# Side-chain swaps in a minibinder against an FHA domain-containing protein

The target is an FHA domain-containing protein from an Actinomycetales bacterium.

Target sequence: MPPNPHVFWTPRPVLGRLVCSNGDVFVLDRGLVLGRSPVIPDGHQGDVPNLVKLVDHTLEISSQHVEIRLDHWMVLAIDLGSTNGTDVRAPGREPVRLVPGVPELLEPGAVVSLADVLTLTFEVW

Starting binder: MTYFERNFAALAQGGNFEREMEDLFRKYPRDDRPARRFAERMYRLYRRLGRRDPEVARLFERYLQ

Folding the sequences together gives this model.
Amino acid sequence: MPPNPHVFWTPRPVLGRLVCSNGDVFVLDRGLVLGRSPVIPDGHQGDVPNLVKLVDHTLEISSQHVEIRLDHWMVLAIDLGSTNGTDVRAPGREPVRLVPGVPELLEPGAVVSLADVLTLTFEVW
Amino acid sequence: MTYFERNFAALAQGGNFEREMEDLFRKYPRDDRPARRFAERMYRLYRRLGRRDPEVARLFERYLQ
Repeated sequence: MPPNPHVFWTPRPVLGRLVCSNGDVFVLDRGLVLGRSPVIPDGHQGDVPNLVKLVDHTLEISSQHVEIRLDHWMVLAIDLGSTNGTDVRAPGREPVRLVPGVPELLEPGAVVSLADVLTLTFEVW
Repeated sequence: MTYFERNFAALAQGGNFEREMEDLFRKYPRDDRPARRFAERMYRLYRRLGRRDPEVARLFERYLQ
């Protein structure tokens, strides 16, 4: 039987889901890039993320606003240089404004706010 | 029991948990804030679930000291 490279990889479990305040739900089986016109970030490595186009009539959400990156079992949020910023609020804690390009760990129950226009809630089932 | 705790318990049974944590600790230095916070949470969960493997404990304690 020929070697199968997949035998040496342990699949990552589904880490949960992100529930958007607009009603959309994203299962976390791969990364996401969210914005009004998302693209794969320059220098991206790893699995191809899902590109999530967000409708925002106020135009406060940036074209590439936030990336959700899965790294091992971590769920990380990375602001992509958004104009109006990204906040993360963990349960029972104060919101933190993300520093562009600097990953922030999402814990179950965390709420990611994009420009105070849309939220993503990290849920586990 | 949360989804995270259920997945943790299932994955810890095959040694996959220890391997994943070893890989994470090789990738991120001990002062990387997201990885350190994650390791603290994972070790707390590991102990809460009654797991006591000395090799796993040494792995975490070396990283978190």

All structures and binding effects described here are predicted by computation, not measured.

## Round 1: Tyr3His

Tyr3His in the binder, compared with the starting design, produces equivalent predicted binding. In helix 1, Tyr3 lies against the target's Val14 and Trp125 and forms a backbone-to-backbone hydrogen bond with Trp125. Histidine loses Val14 but keeps both interactions with Trp125, which may be the ones that matter. The starting design remains the parent, the best so far and the base for the next swap.

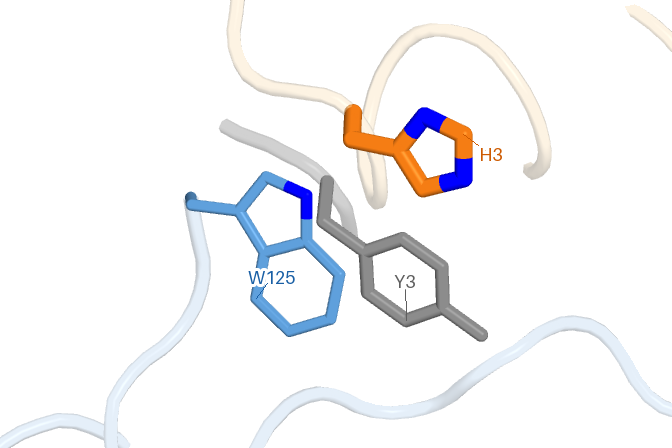
Tyr3His beside target Trp125, with the old side chain in gray, the new one in orange and target residues in blue. Only one of the repeated predictions is pictured each time, with dashes for its possible hydrogen bonds; the text goes by what most predictions agree on, which may be fewer bonds.

## Round 2: Phe38Leu

As a result of Phe38Leu, predicted affinity decreases. Phe38, in helix 3, rests on the target's Trp73, Met74 and Leu105. Leucine keeps the first two and trades Leu105 for Pro108 and Phe122, while the binder shifts and its Tyr3 lets go of Trp125. A smaller, branched side chain probably fills this hydrophobic patch less well than a flat ring. Phe38 stays.

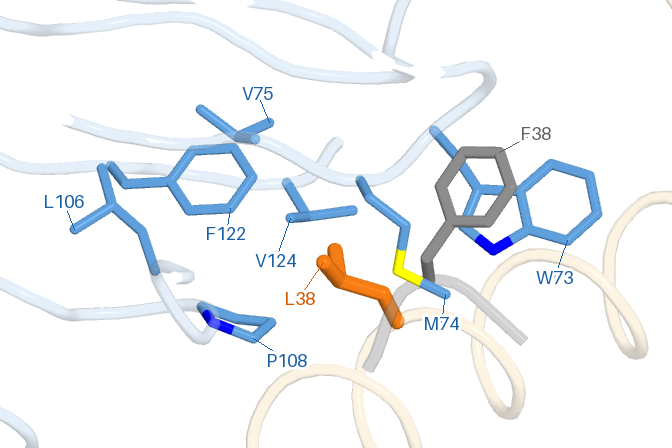
Phe38Leu among target Trp73, Met74, Pro108 and Phe122, with the old binder laid onto the new pose.

## Round 3: Glu20Lys

The prediction for Glu20Lys is strongly detrimental. Glu20, in helix 2, leans on the target's Trp73, whereas the lysine variant cannot be placed reliably on the target. A positive charge may be unwelcome here, but the glutamate has no salt bridge to lose, so the contacts leave the cause open. The parent stands.

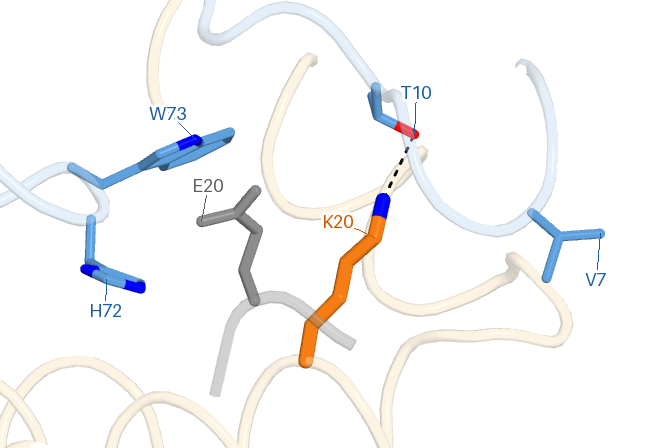
Glu20Lys with target Val7, Thr10, His72 and Trp73.

## Round 4: Tyr3Phe/Pro34Tyr

Against the parent, Tyr3Phe/Pro34Tyr produces looser predicted binding. Phe3 holds Trp125 and loses Val14, much as histidine does. In helix 3, Tyr34 replaces a proline that only grazes the target, contacting Leu105 and hydrogen-bonding to Glu104. However, the binder's Phe38 loses Leu105, perhaps crowded out by the rigid new ring. Neither swap is tested alone, and both are dropped.

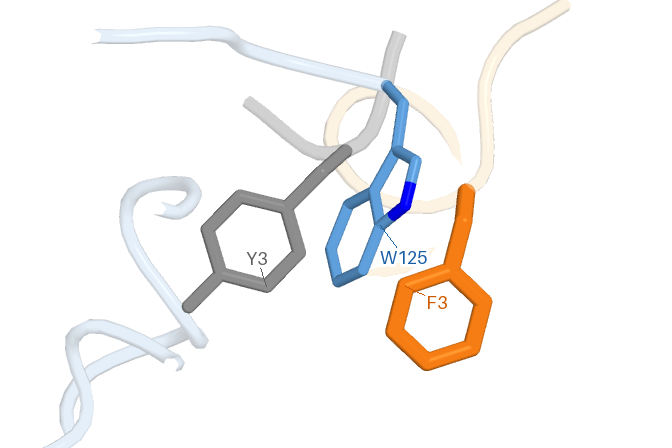
Tyr3Phe beside target Trp125, with the old binder laid onto the new pose.

## Round 5: Leu11Val/Glu20Tyr

With Leu11Val/Glu20Tyr, predicted affinity holds. Leu11, in helix 1, touches the target's Pro13 and Trp73; the shorter valine reaches only Trp73. Tyr20 leaves Trp73 for the target's Val7, Phe8 and Trp9, and the pose shifts. Gains and losses may cancel, and an acid at position 20 appears dispensable in this combination. The parent is unchanged.

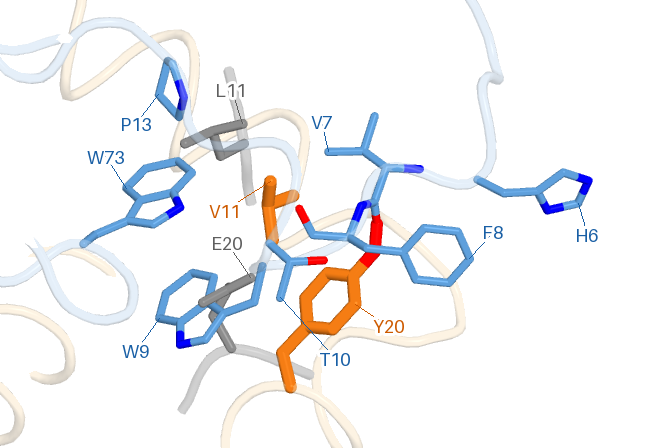
Leu11Val/Glu20Tyr with target Val7, Phe8, Trp9, Pro13 and Trp73.

## Round 6: Asn7Gln/Pro34Met

The computed verdict on Asn7Gln/Pro34Met is beneficial. Asn7, in helix 1, only brushes the target's Pro13. Glutamine, one carbon longer, lies against Pro13 and Val14 and hydrogen-bonds to the Val14 backbone. Flexible, nonpolar Met34 settles onto the target's Met74, Leu76, Pro103 and Leu105, which proline scarcely reaches. Both swaps plausibly close gaps, though their contributions cannot be separated. This variant becomes the parent.

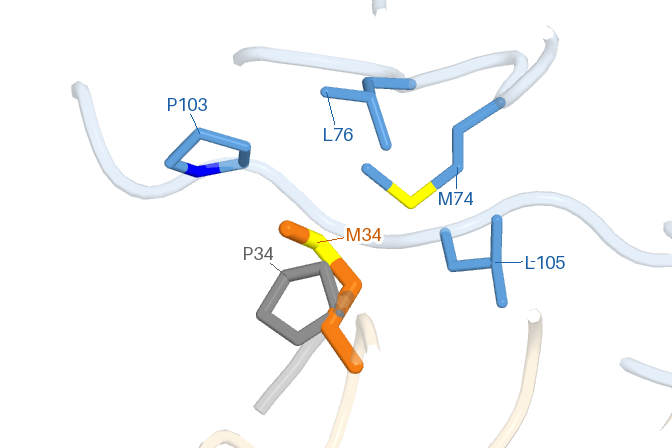
Pro34Met with target Met74, Leu76, Pro103 and Leu105.

## Round 7: Phe38Thr

Compared with the new parent, Phe38Thr produces far looser predicted binding. The ring that covers the target's Trp73, Met74 and Leu105 gives way to a small polar side chain, and no dependable pose emerges. Together with the milder setback from leucine, this suggests that the patch needs hydrophobic bulk. The swap is discarded.

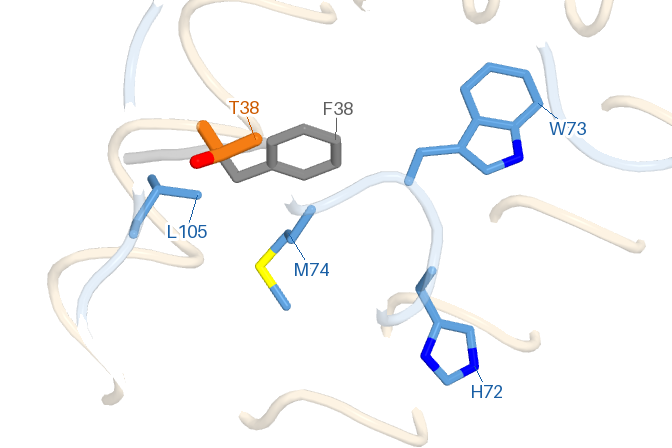
Phe38Thr near target Trp73, Met74 and Leu105, with the variant laid onto the earlier design's pose.

## Round 8: Asn16Tyr

Following Asn16Tyr, predicted affinity increases. The parent's Asn16, in helix 2, makes only glancing contact with the target's Thr10. Tyrosine reaches Pro11 in the same loop, and the binder's Leu11 picks up Arg12. Aromatic rings often pack well against proline, a likely source of the gain. Tyr16 is carried forward.

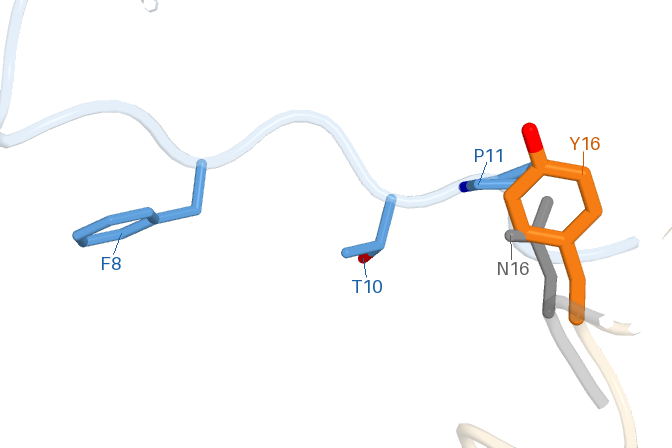
Asn16Tyr with target Phe8, Thr10 and Pro11.

## Round 9: Leu11Tyr/Phe38Thr

Leu11Tyr/Phe38Thr is predicted to be highly detrimental. Leu11 nestles among the target's Pro11, Arg12, Pro13 and Trp73. Tyrosine hydrogen-bonds to the Arg12 backbone but gives up Pro11 and Trp73, while Thr38 loses Leu105. Phe38Thr already does heavy damage alone, so this round says little about Tyr11. Neither swap is kept.

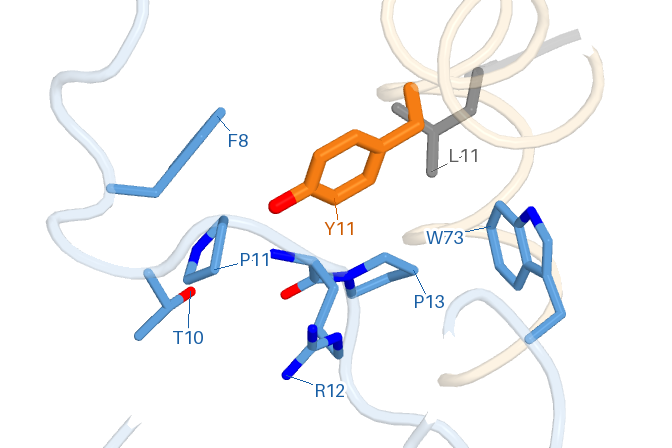
Leu11Tyr with target Pro11, Arg12, Pro13 and Trp73.

## Round 10: Leu11Tyr/Leu24Met

Relative to the parent, Leu11Tyr/Leu24Met produces much weaker predicted binding. In helix 2, Met24 touches the target's His72 and Met74 just as leucine does. Tyr11 hydrogen-bonds to the side chain and backbone of the target's Thr10, but the binder's Gln7 loses its hold on Val14. The larger ring may be displacing helix 1, although the pair cannot establish that. The parent stays.

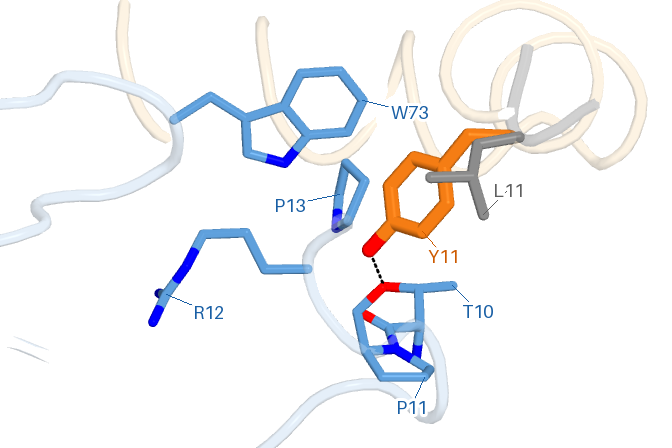
Leu11Tyr with target Thr10, Pro11, Pro13 and Trp73.

## Round 11: Phe4Tyr

As a result of Phe4Tyr, predicted affinity rises. In helix 1, both rings contact the target's Leu15 and Val124, and both residues form a backbone hydrogen bond with Trp125. Tyrosine gives up Pro13, which the binder's Phe8 takes over, and the binder's Met21 gains Trp73. The added hydroxyl has no evident partner on the target, so the benefit may come from this repacking. The variant becomes the parent.

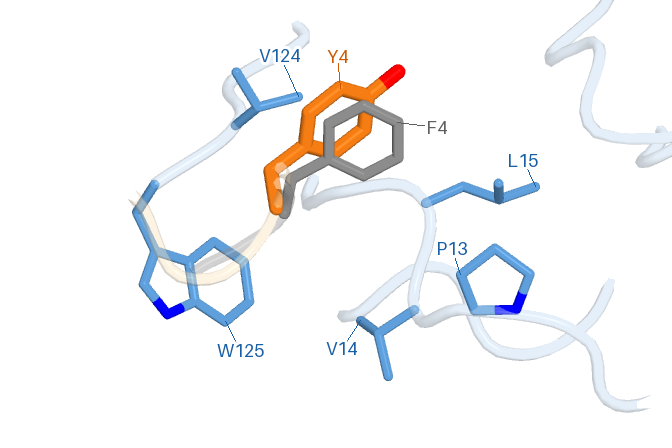
Phe4Tyr with target Pro13, Leu15, Val124 and Trp125.

## Round 12: Leu11Tyr/Leu24Met

On the parent carrying Tyr4, the computed verdict on Leu11Tyr/Leu24Met is strongly detrimental. Met24 again matches leucine's contacts, while Tyr11 trades the target's Pro11 for Thr10, to which it hydrogen-bonds. The binder's Gln7 loses Val14 and its Phe8 loses Pro13, suggesting the same disturbance of helix 1. The pair is set aside.

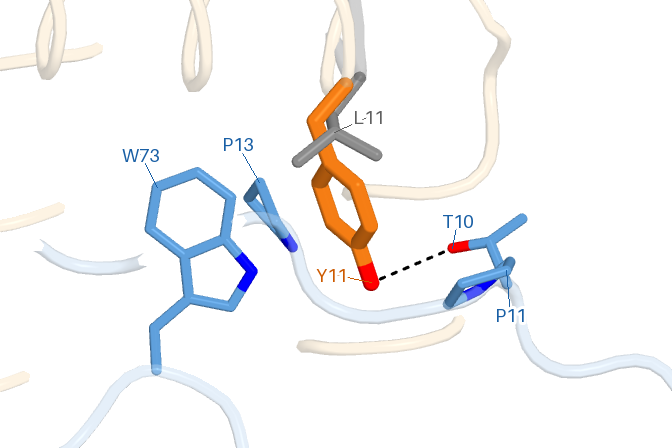
Leu11Tyr with target Thr10, Pro11, Pro13 and Trp73.

## Round 13: Leu11Tyr

Leu11Tyr alone produces far looser predicted binding than the parent. Tyrosine keeps leucine's partners, Pro11, Pro13 and Trp73, and adds contact with Arg12 and a hydrogen bond to the target's Pro11 backbone. Yet the binder's Gln7 and Phe8 again lose Val14 and Pro13. This swap is thus enough for a large loss, probably because the ring is too bulky to let its neighbors seat properly. Leu11 is retained.

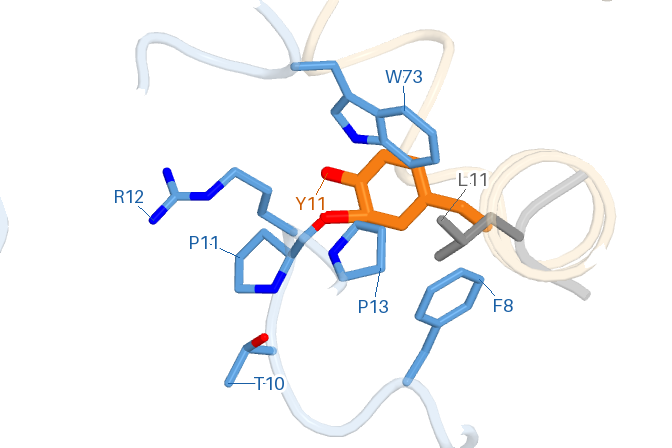
Leu11Tyr with target Pro11, Arg12, Pro13 and Trp73.

## Round 14: Tyr16Trp/Glu20Leu

With Tyr16Trp/Glu20Leu, predicted affinity falls sharply. Trp16 leaves the target's Pro11 for Trp9, while Leu20 preserves glutamate's contacts with His72 and Trp73. Farther off, the binder's Tyr4 and Gln7 lose their hydrogen bonds to Trp125 and Val14. The larger ring may fit the loop poorly, but either swap could be responsible. Both are dropped.

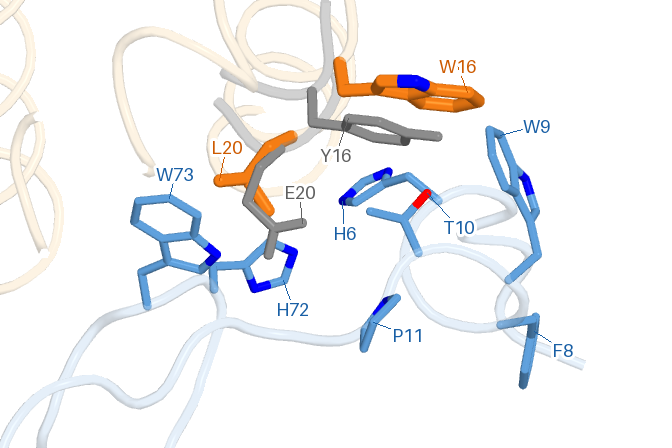
Tyr16Trp/Glu20Leu with target Trp9, Pro11, His72 and Trp73.

## Round 15: Met21Ala

Met21Ala comes out as highly detrimental to predicted binding. Met21, in helix 2, presses on the target's Trp73, while alanine makes no lasting contact. The binder's Tyr4 and Gln7 also lose their hydrogen bonds to Trp125 and Val14. The long nonpolar side chain may therefore both cover Trp73 and brace the binder's helices. Met21 stays.

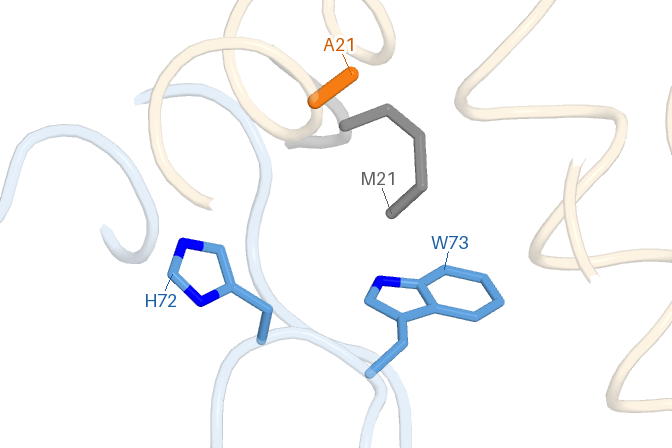
Met21Ala with target His72 and Trp73.

## Round 16: Tyr16Lys

Compared with the parent, Tyr16Lys produces much looser predicted binding. Lysine finds no stable partner in place of the target's Pro11, and the binder's Thr2, Tyr3 and Gln7 lose contacts with Trp125 or Pro13. A flexible, charged chain seems a poor substitute for a ring against proline. The parent keeps Tyr16.

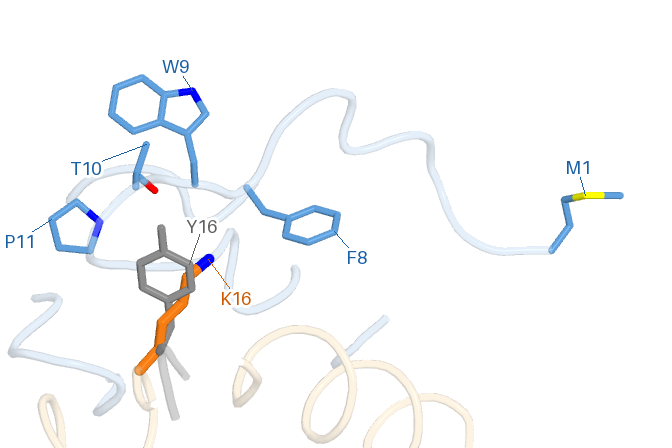
Tyr16Lys with target Phe8, Trp9, Thr10 and Pro11.

## Round 17: Tyr4Phe/Phe17Leu

As a result of Tyr4Phe/Phe17Leu, predicted affinity decreases. Phe4 keeps Leu15 and the Trp125 hydrogen bond but trades Val124 for Trp73. In helix 2, Leu17 loses the contact that Phe17 makes with the target's Trp73, and the binder's Gln7 slips off Val14. Undoing a helpful swap and removing a ring could each contribute. The parent is retained.

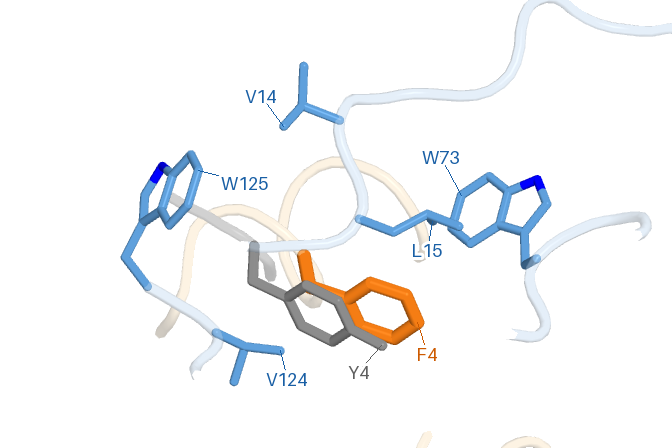
Tyr4Phe with target Leu15, Trp73, Val124 and Trp125.

## The final design

The best design is the parent from round 11, carrying Phe4Tyr/Asn7Gln/Asn16Tyr/Pro34Met. It is predicted to bind far better than the start, with a confidently modelled interface.

Final binder: MTYYERQFAALAQGGYFEREMEDLFRKYPRDDRMARRFAERMYRLYRRLGRRDPEVARLFERYLQ

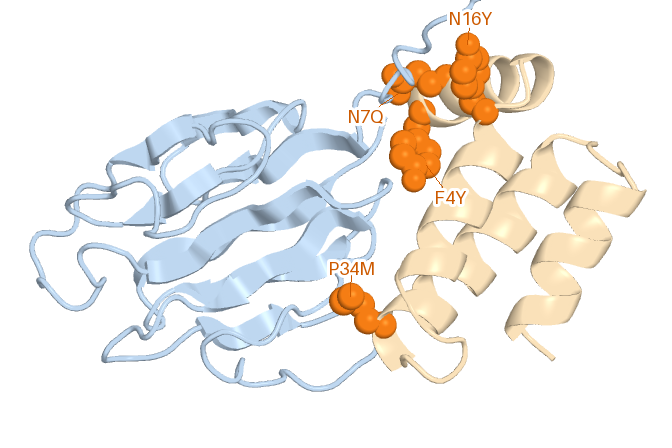
The whole final complex, with the target in pale blue, the binder in pale orange and the side chains that differ from the start as orange spheres.

## What this target wants from a binder

The predictions favor a hydrophobic collar around the target's Trp73 and Met74, supplied by the binder's Phe8, Leu11, Phe17, Met21, Leu24 and Phe38. Position 38 does best with its aromatic ring and position 21 with a long nonpolar chain. Position 11 suits a modest aliphatic residue such as leucine. Methionine at 34, favored together with Gln7, extends the cover to Leu76, Pro103 and Leu105.

Along the target's Pro11 to Leu15 stretch, the predictions favor tyrosine at binder position 16 against Pro11, glutamine at 7 reaching the Val14 backbone, and tyrosine at 4 against Leu15 and Val124. Positions 3 and 4 hold Trp125 through backbone hydrogen bonds, and position 3 tolerates histidine. At the polar rim, the binder's Lys27 and Tyr28 engage Asp71, Arg37 pairs with Glu107 despite lying near the like-charged Arg93, and Arg41 bonds to the Leu106 backbone; none of these is tested by a swap.

The predictions disfavor shrinking positions 21 or 38, placing lysine at 16 or 20, and putting tyrosine at 11, where new hydrogen bonds repeatedly come at the expense of the neighbors' contacts.